The target is a bacterial protein containing a thioredoxin-like fold domain. The site considered here spans a helix, the loop and strand that follow it, and the nearby N-terminal residue.

Target sequence: MKEVKVLGTGCAKCKTLVAMVEQAAMRTGTAIDLEKVEDMARIIGYGVMATPALVIEGRVVHSGSLPEAGAIDRLLQES

Starting nanobody (VHH) sequence: QLQLVESGGGLVQPGGSLRLSCEASGFISSSGHSGWYRQAPGKQRELVAFILSDGSTDYADSVKGRFTISRDNAKNTVYLQMNSLRPEDTAIYYCATLRRLSPGSLSLYFYWGKGTPVTVSS

Predicted structure:
Amino acid sequence: MKEVKVLGTGCAKCKTLVAMVEQAAMRTGTAIDLEKVEDMARIIGYGVMATPALVIEGRVVHSGSLPEAGAIDRLLQES
Amino acid sequence: QLQLVESGGGLVQPGGSLRLSCEASGFISSSGHSGWYRQAPGKQRELVAFILSDGSTDYADSVKGRFTISRDNAKNTVYLQMNSLRPEDTAIYYCATLRRLSPGSLSLYFYWGKGTPVTVSS
Repeated sequence: MKEVKVLGTGCAKCKTLVAMVEQAAMRTGTAIDLEKVEDMARIIGYGVMATPALVIEGRVVHSGSLPEAGAIDRLLQES
Repeated sequence: QLQLVESGGGLVQPGGSLRLSCEASGFISSSGHSGWYRQAPGKQRELVAFILSDGSTDYADSVKGRFTISRDNAKNTVYLQMNSLRPEDTAIYYCATLRRLSPGSLSLYFYWGKGTPVTVSS
């Protein structure tokens, strides 16, 4: 089970990133606990400079844009 | 709880066809994403095909043009039509679903079937 958070306030890119994470989970067969974090105080607490942002197992792994789809697959498969 | 039961596996000659079924039973409160995966002896499990809740599909390159995933929502069943089977398609085939436990949950869980063996051999 990989803990995944998508940080953002519900923008179009944020919705796209959620869909990209779900597709990556399907491609890799990786169980995920996916949360959308829209509360600004929580988002600020992660220290990101821009949204959307992707957090995996508590680490900010991407922010300010949509990642490449293959990058998400690799990040879900890391131990 | 949610249970996935695969059927339709077996022994088939090269070039033959099989249709796998995955029937979901138990609590199914929301649409989810479903897929077929396979694991050959000594290999890692790999994606074969998936179908998203919106109906869009994708396939592993090795099966494109030969396999078709489909879904019958009335029967809570996902199918994999496998045509032009090759010996390298030999594996245990697993159905899986990524879905929420309840309509109010933000968490998505993967549920796995127990698998159905497929052997492609002369």

Numbering runs sequentially along each chain and follows no antibody scheme. The target's helix presents Glu22, Gln23, Ala25, Met26 and Arg27, its loop Gly29, Thr30 and Ala31, and its strand Ile32, Asp33, Leu34 and Glu35, with Met1 alongside. Each variant is built on the best design so far, the incumbent, and compared with it. All structures, and whether each change helps or harms binding, are computational predictions that no measurement has checked.

Gly35Phe, in CDR1, is inferior to the starting design by the score. It puts a large aromatic ring where there was no side chain. Neither design docks reliably in the model, so contacts cannot explain the difference.

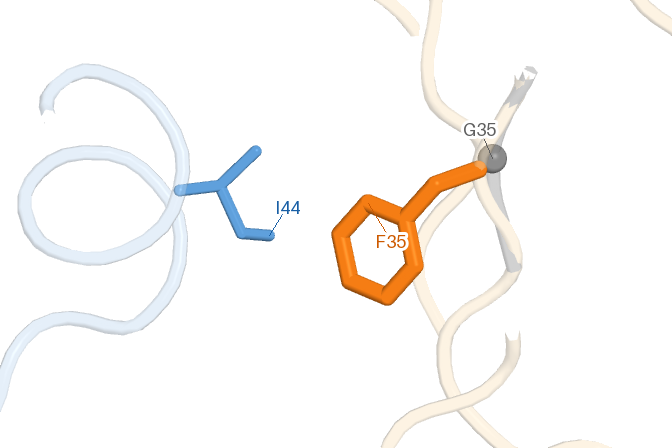
Gly35Phe near target Ile44, with the old binder laid onto the new pose, the old residue in gray, the new in orange and the target's in blue. These views use one predicted model apiece and draw its polar contacts as dashes; a bond that most other predictions lack is treated as absent in the text.

Gly35Ala with Phe50Leu is also inferior by the score. One substitution adds a methyl group in CDR1, and the other trades a CDR2 ring for a smaller aliphatic chain. The binding mode stays uncertain, and their effects cannot be separated.

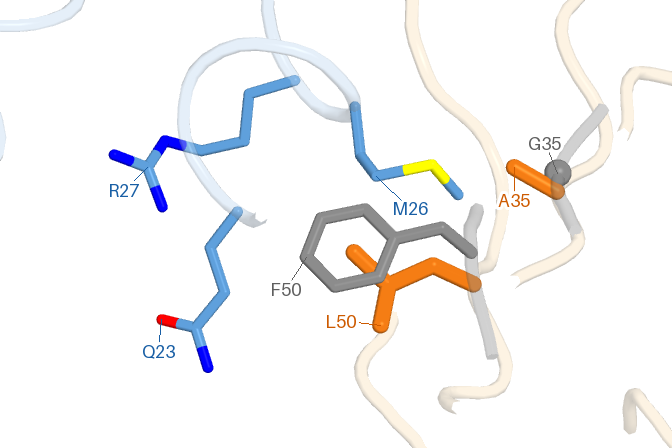
Gly35Ala and Phe50Leu with target Gln23, Met26 and Arg27.

Ser34Asp is about level with the incumbent by the score and is not kept. A negative charge at this CDR1 position makes no evident difference, and the nanobody still lacks a dependable placement.

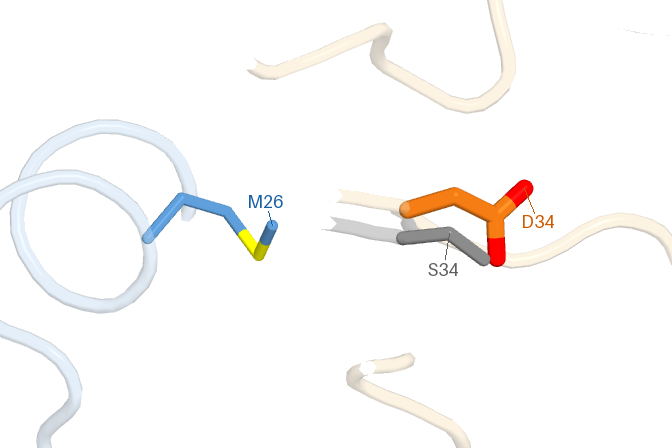
Ser34Asp with target Met26.

Pairing Leu106Ile with Leu108Tyr in CDR3 gives an inferior variant by the score. Position 106 stays hydrophobic but branches closer to the backbone, while 108 gains a phenol ring. There are no trustworthy contacts to compare.

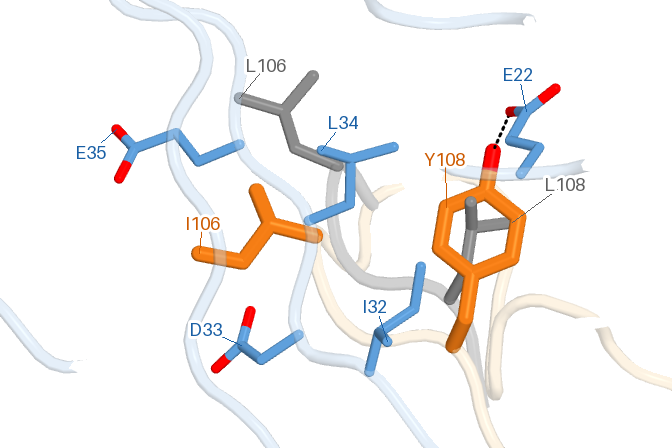
Leu106Ile and Leu108Tyr with target Glu22 and Ile32 through Glu35.

Leu52Phe, which enlarges a hydrophobic side chain in CDR2, is inferior by the score. The complex is again too uncertain to supply a reason.

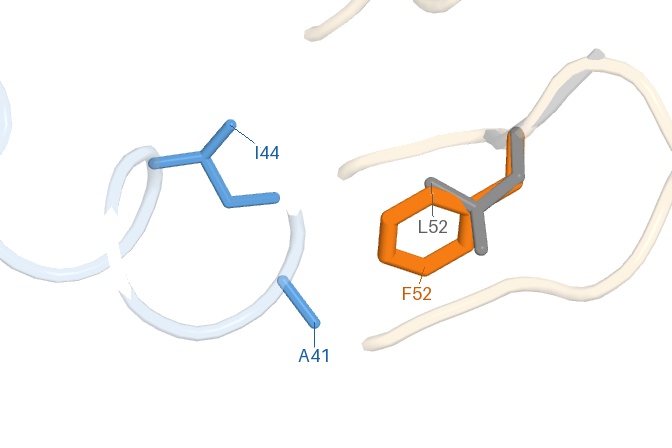
Leu52Phe near target Ala41 and Ile44, with the old binder laid onto the new pose.

Arg100Asn is likewise inferior by the score, so the starting design remains the incumbent. CDR3 exchanges a long cationic side chain for a short neutral amide. Positive charge might suit a site with several acidic residues, but neither model is firm enough to show this.

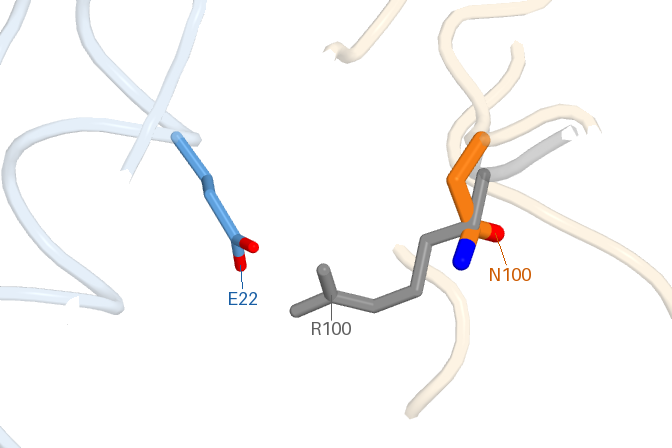
Arg100Asn with target Glu22.

Leu106Thr, in CDR3, is superior by the score and becomes the incumbent. The nanobody, previously unsettled, now takes a well-defined position. Its Thr106 hydrogen-bonds to target Asp33, pairs backbone to backbone with target Leu34 and rests against target Glu35. Threonine favors extended backbones and carries a hydroxyl, which plausibly suits this acidic strand better than leucine does.

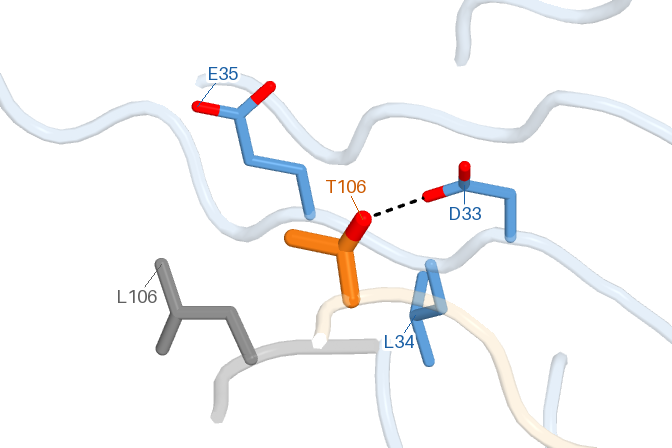
Leu106Thr with target Asp33, Leu34 and Glu35.

Thr106Asp is inferior to this new incumbent by the score. The defined pose disappears, and with it any evidence for the strand contacts that threonine makes. A carboxylate here would lie close to target Asp33 and Glu35, so charge repulsion is a likely cause.

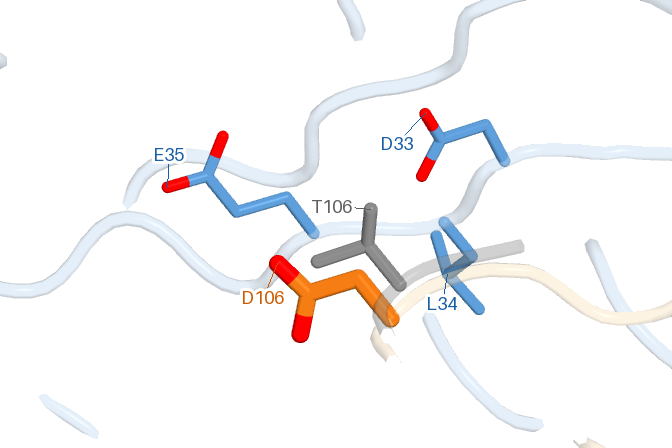
Thr106Asp with target Asp33, Leu34 and Glu35.

Thr106Val combined with Tyr109Phe is inferior by the score. Each substitution removes a CDR3 hydroxyl, and the docking becomes unreliable. Valine keeps threonine's shape but offers no side-chain hydrogen bond to target Asp33, while phenylalanine replaces a tyrosine that lies against target Met1. Either change could be responsible.

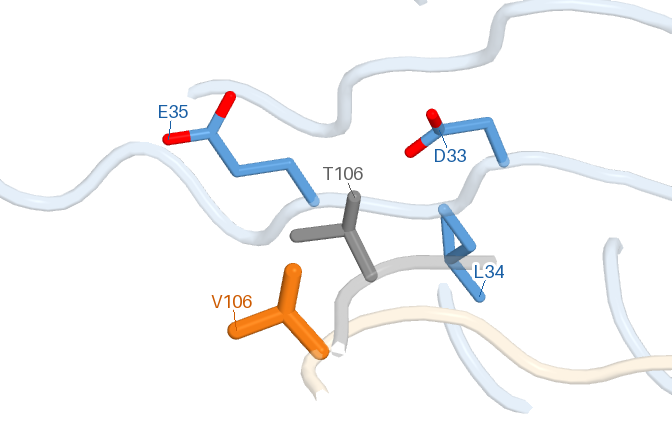
Thr106Val near target Asp33, Leu34 and Glu35, with the variant laid onto the earlier design's pose.

His33Val, in CDR1, is far inferior by the score. The incumbent's histidine hydrogen-bonds to target Glu22 and presses against both Glu22 and Met26 on the helix, whereas the variant has no settled orientation. A short, nonpolar valine probably cannot serve the acidic and the hydrophobic neighbor at once, as the imidazole ring does.

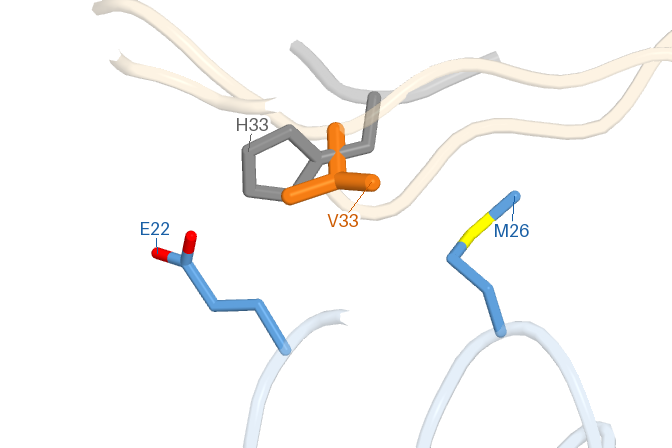
His33Val with target Glu22 and Met26.

With Ser107Asp, the design is far inferior by the score. This CDR3 serine hydrogen-bonds to target Asp33, and with aspartate the model no longer places the binder convincingly. As at binder position 106, the likely trouble is one carboxylate facing another.

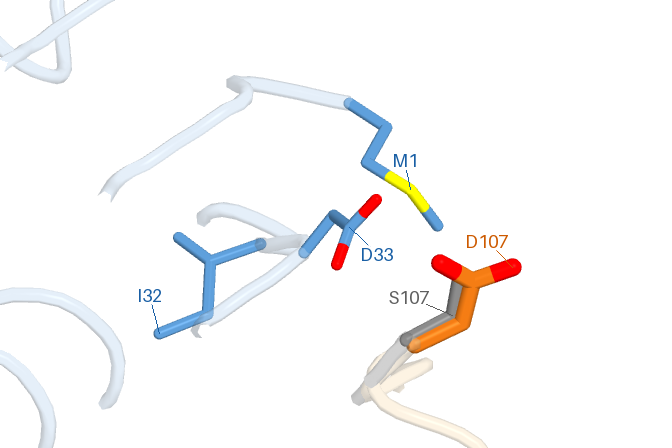
Ser107Asp with target Met1, Ile32 and Asp33.

Gly35Tyr proves far inferior by the score. The CDR1 glycine only grazes target Met26, which might suggest a gap to fill, yet tyrosine leaves the complex poorly defined. Together with the phenylalanine result, this suggests that a ring here takes up room needed by the target's methionine or by neighboring binder side chains.

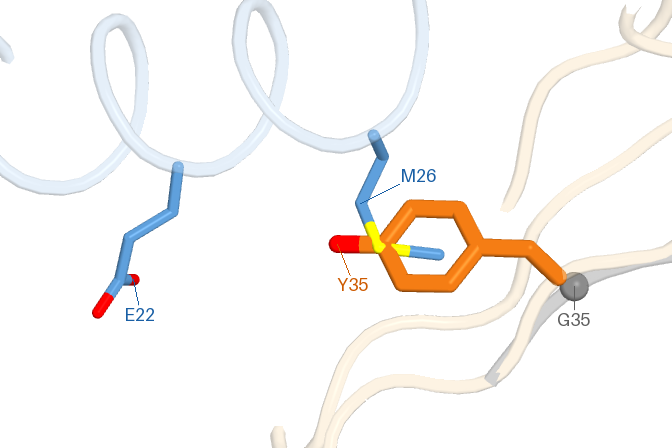
Gly35Tyr near target Glu22 and Met26, with the variant laid onto the earlier design's pose.

Ser34Asn is superior by the score and joins Leu106Thr in the incumbent. Serine and asparagine both make only marginal contact with target Met26, so the contacts do not explain the gain. The amide may help shape CDR1. Aspartate made no clear difference here, although it was tried in a design lacking Thr106.

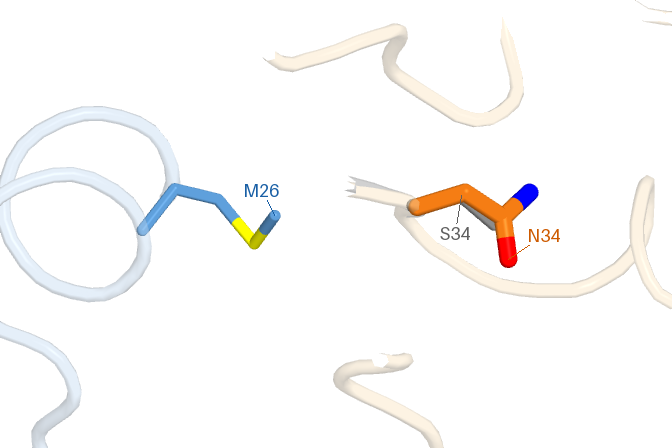
Ser34Asn with target Met26.

Leu98Val, near the base of CDR3, is far inferior by the score. Leucine lies against target Met26, while the valine variant yields no credible arrangement. Both side chains are hydrophobic, so the loss probably reflects shape and reach, valine being shorter and branched nearer the backbone.

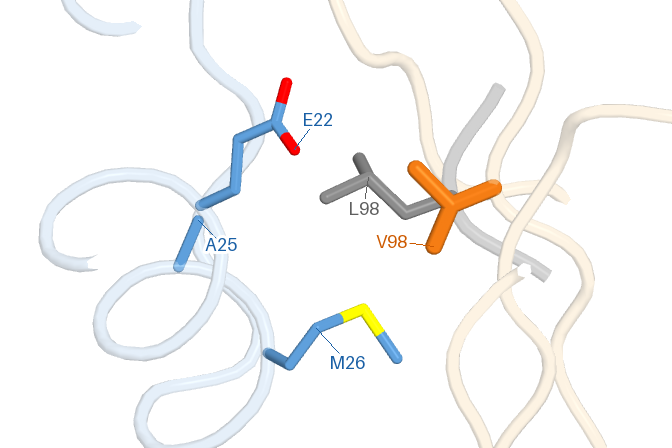
Leu98Val with target Glu22, Ala25 and Met26.

Leu52Thr together with Ser107Pro is far superior by the score, and both are carried forward. In CDR2, leucine's packing against target Gln23 dwindles to a light touch from threonine. In CDR3, proline gives up serine's hydrogen bond to target Asp33 and packs against that residue instead, keeping the contact with target Met1. Elsewhere, binder Arg100 gains a hydrogen bond to the backbone of target Leu34, and binder Thr106 now packs against that leucine too. Proline may hold CDR3 in a shape that fits the strand, but neither substitution is tested alone, so the credit belongs to the pair.

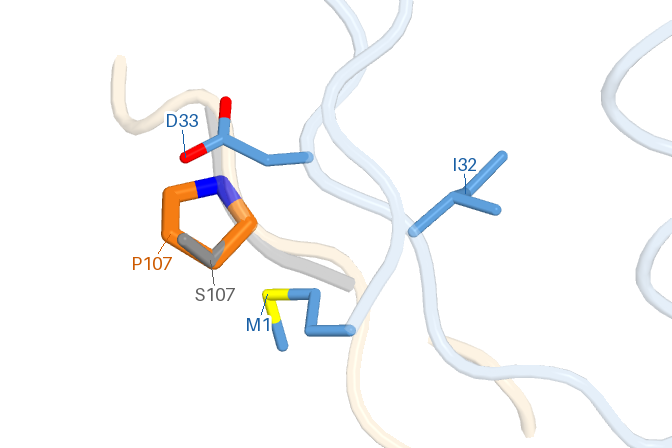
Ser107Pro with target Met1, Ile32 and Asp33.

The variant carrying Phe50Gln and Tyr109Ile is far inferior by the score. In the incumbent, Phe50 of CDR2 covers target Gln23 and Met26, and Tyr109 of CDR3 meets target Met1. Without these rings the binding mode becomes uncertain. Lost packing surface is a reasonable explanation, though the share of each position is unknown.

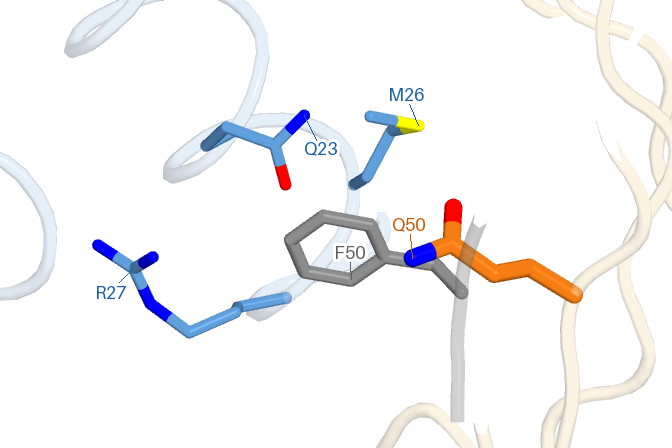
Phe50Gln with target Gln23, Met26 and Arg27.

Asp58Thr, in CDR2, is far inferior by the score. Aspartate sits at the fringe of target Arg27, whereas threonine brushes target Gln23. Binder Phe50, Thr52 and Leu98 gain packing against target Arg27, Gln23 and Ala25 respectively, while binder His33 loses its packing against target Glu22. Added contacts need not mean better predicted binding, and here they may fail to offset a lost attraction between aspartate and arginine.

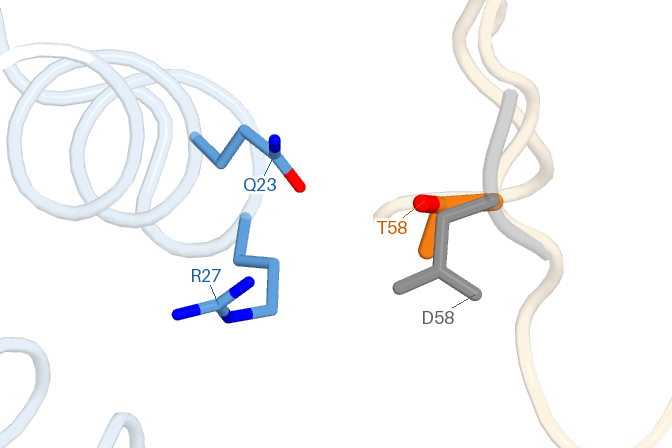
Asp58Thr with target Gln23 and Arg27.

Asp58Tyr is also far inferior by the score. In place of aspartate's slight contact with target Arg27, tyrosine hydrogen-bonds to target Gln23 and packs against it, so the contacts alone do not account for the drop. Both replacements at this position remove a negative charge near the arginine, which points to an electrostatic role without proving it.

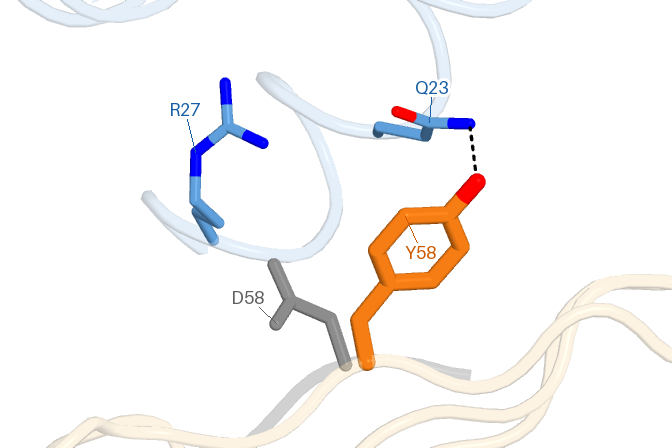
Asp58Tyr with target Gln23 and Arg27.

Leu98Tyr with Phe110Asn, both in CDR3, is far inferior by the score. The incumbent's Leu98 and Phe110 both contact target Met26, and the phenylalanine also spreads over target Gly29, Thr30 and Ala31. The variant cannot be placed with confidence. Tyrosine may crowd the methionine, asparagine may leave the loop uncovered, or both.

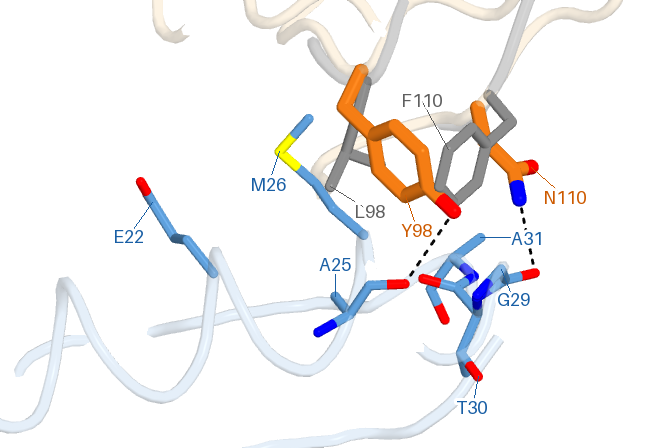
Leu98Tyr and Phe110Asn with target Glu22, Ala25, Met26 and Gly29 through Ala31.

The best design overall carries Ser34Asn, Leu52Thr, Leu106Thr and Ser107Pro. It is far superior to the start by the score, and its interface is predicted with confidence.

Final sequence: QLQLVESGGGLVQPGGSLRLSCEASGFISSSGHNGWYRQAPGKQRELVAFITSDGSTDYADSVKGRFTISRDNAKNTVYLQMNSLRPEDTAIYYCATLRRLSPGSTPLYFYWGKGTPVTVSS

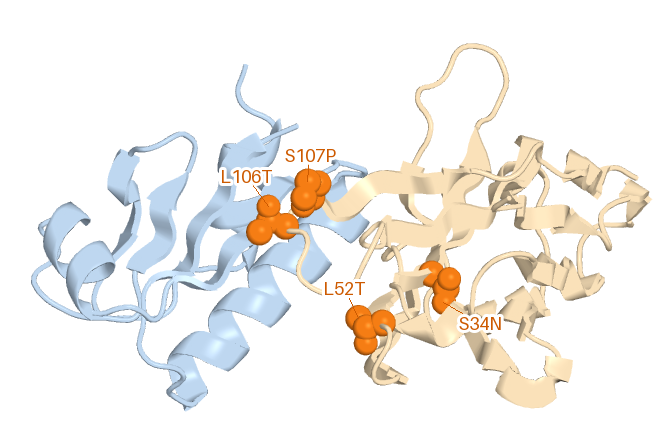
The whole final complex, with the target in pale blue, the binder in pale orange and the side chains that differ from the start as orange spheres.

The predictions favor a binder that pairs with the target's strand while surrounding Met26 on its helix. Along the strand, binder Thr106 and Leu108 make backbone hydrogen bonds with target Leu34 and Ile32 respectively, and binder Arg100 also reaches the Leu34 backbone. Position 106 does best with a small, branched side chain whose hydroxyl can meet target Asp33. Binder Pro107, favored in combination with Thr52, joins Tyr109 against target Met1.

On the helix, the favored design gathers its hydrophobic Phe50, Leu98 and Phe110 around target Met26, with His33 adding a polar ring that also bonds to target Glu22. The predictions prefer asparagine at binder position 34 and aspartate at 58. In the framework, Tyr37 bonds to the backbone of target Met26 and Leu47 lies against target Arg27, though neither is varied here.

The changes they disfavor in the binder are negative charge at 106 or 107, aromatic bulk at 35, valine at 33 or 98, and loss of the acid at 58. Replacing the rings at 50, 109 and 110 also looks risky, although that evidence comes only from paired substitutions.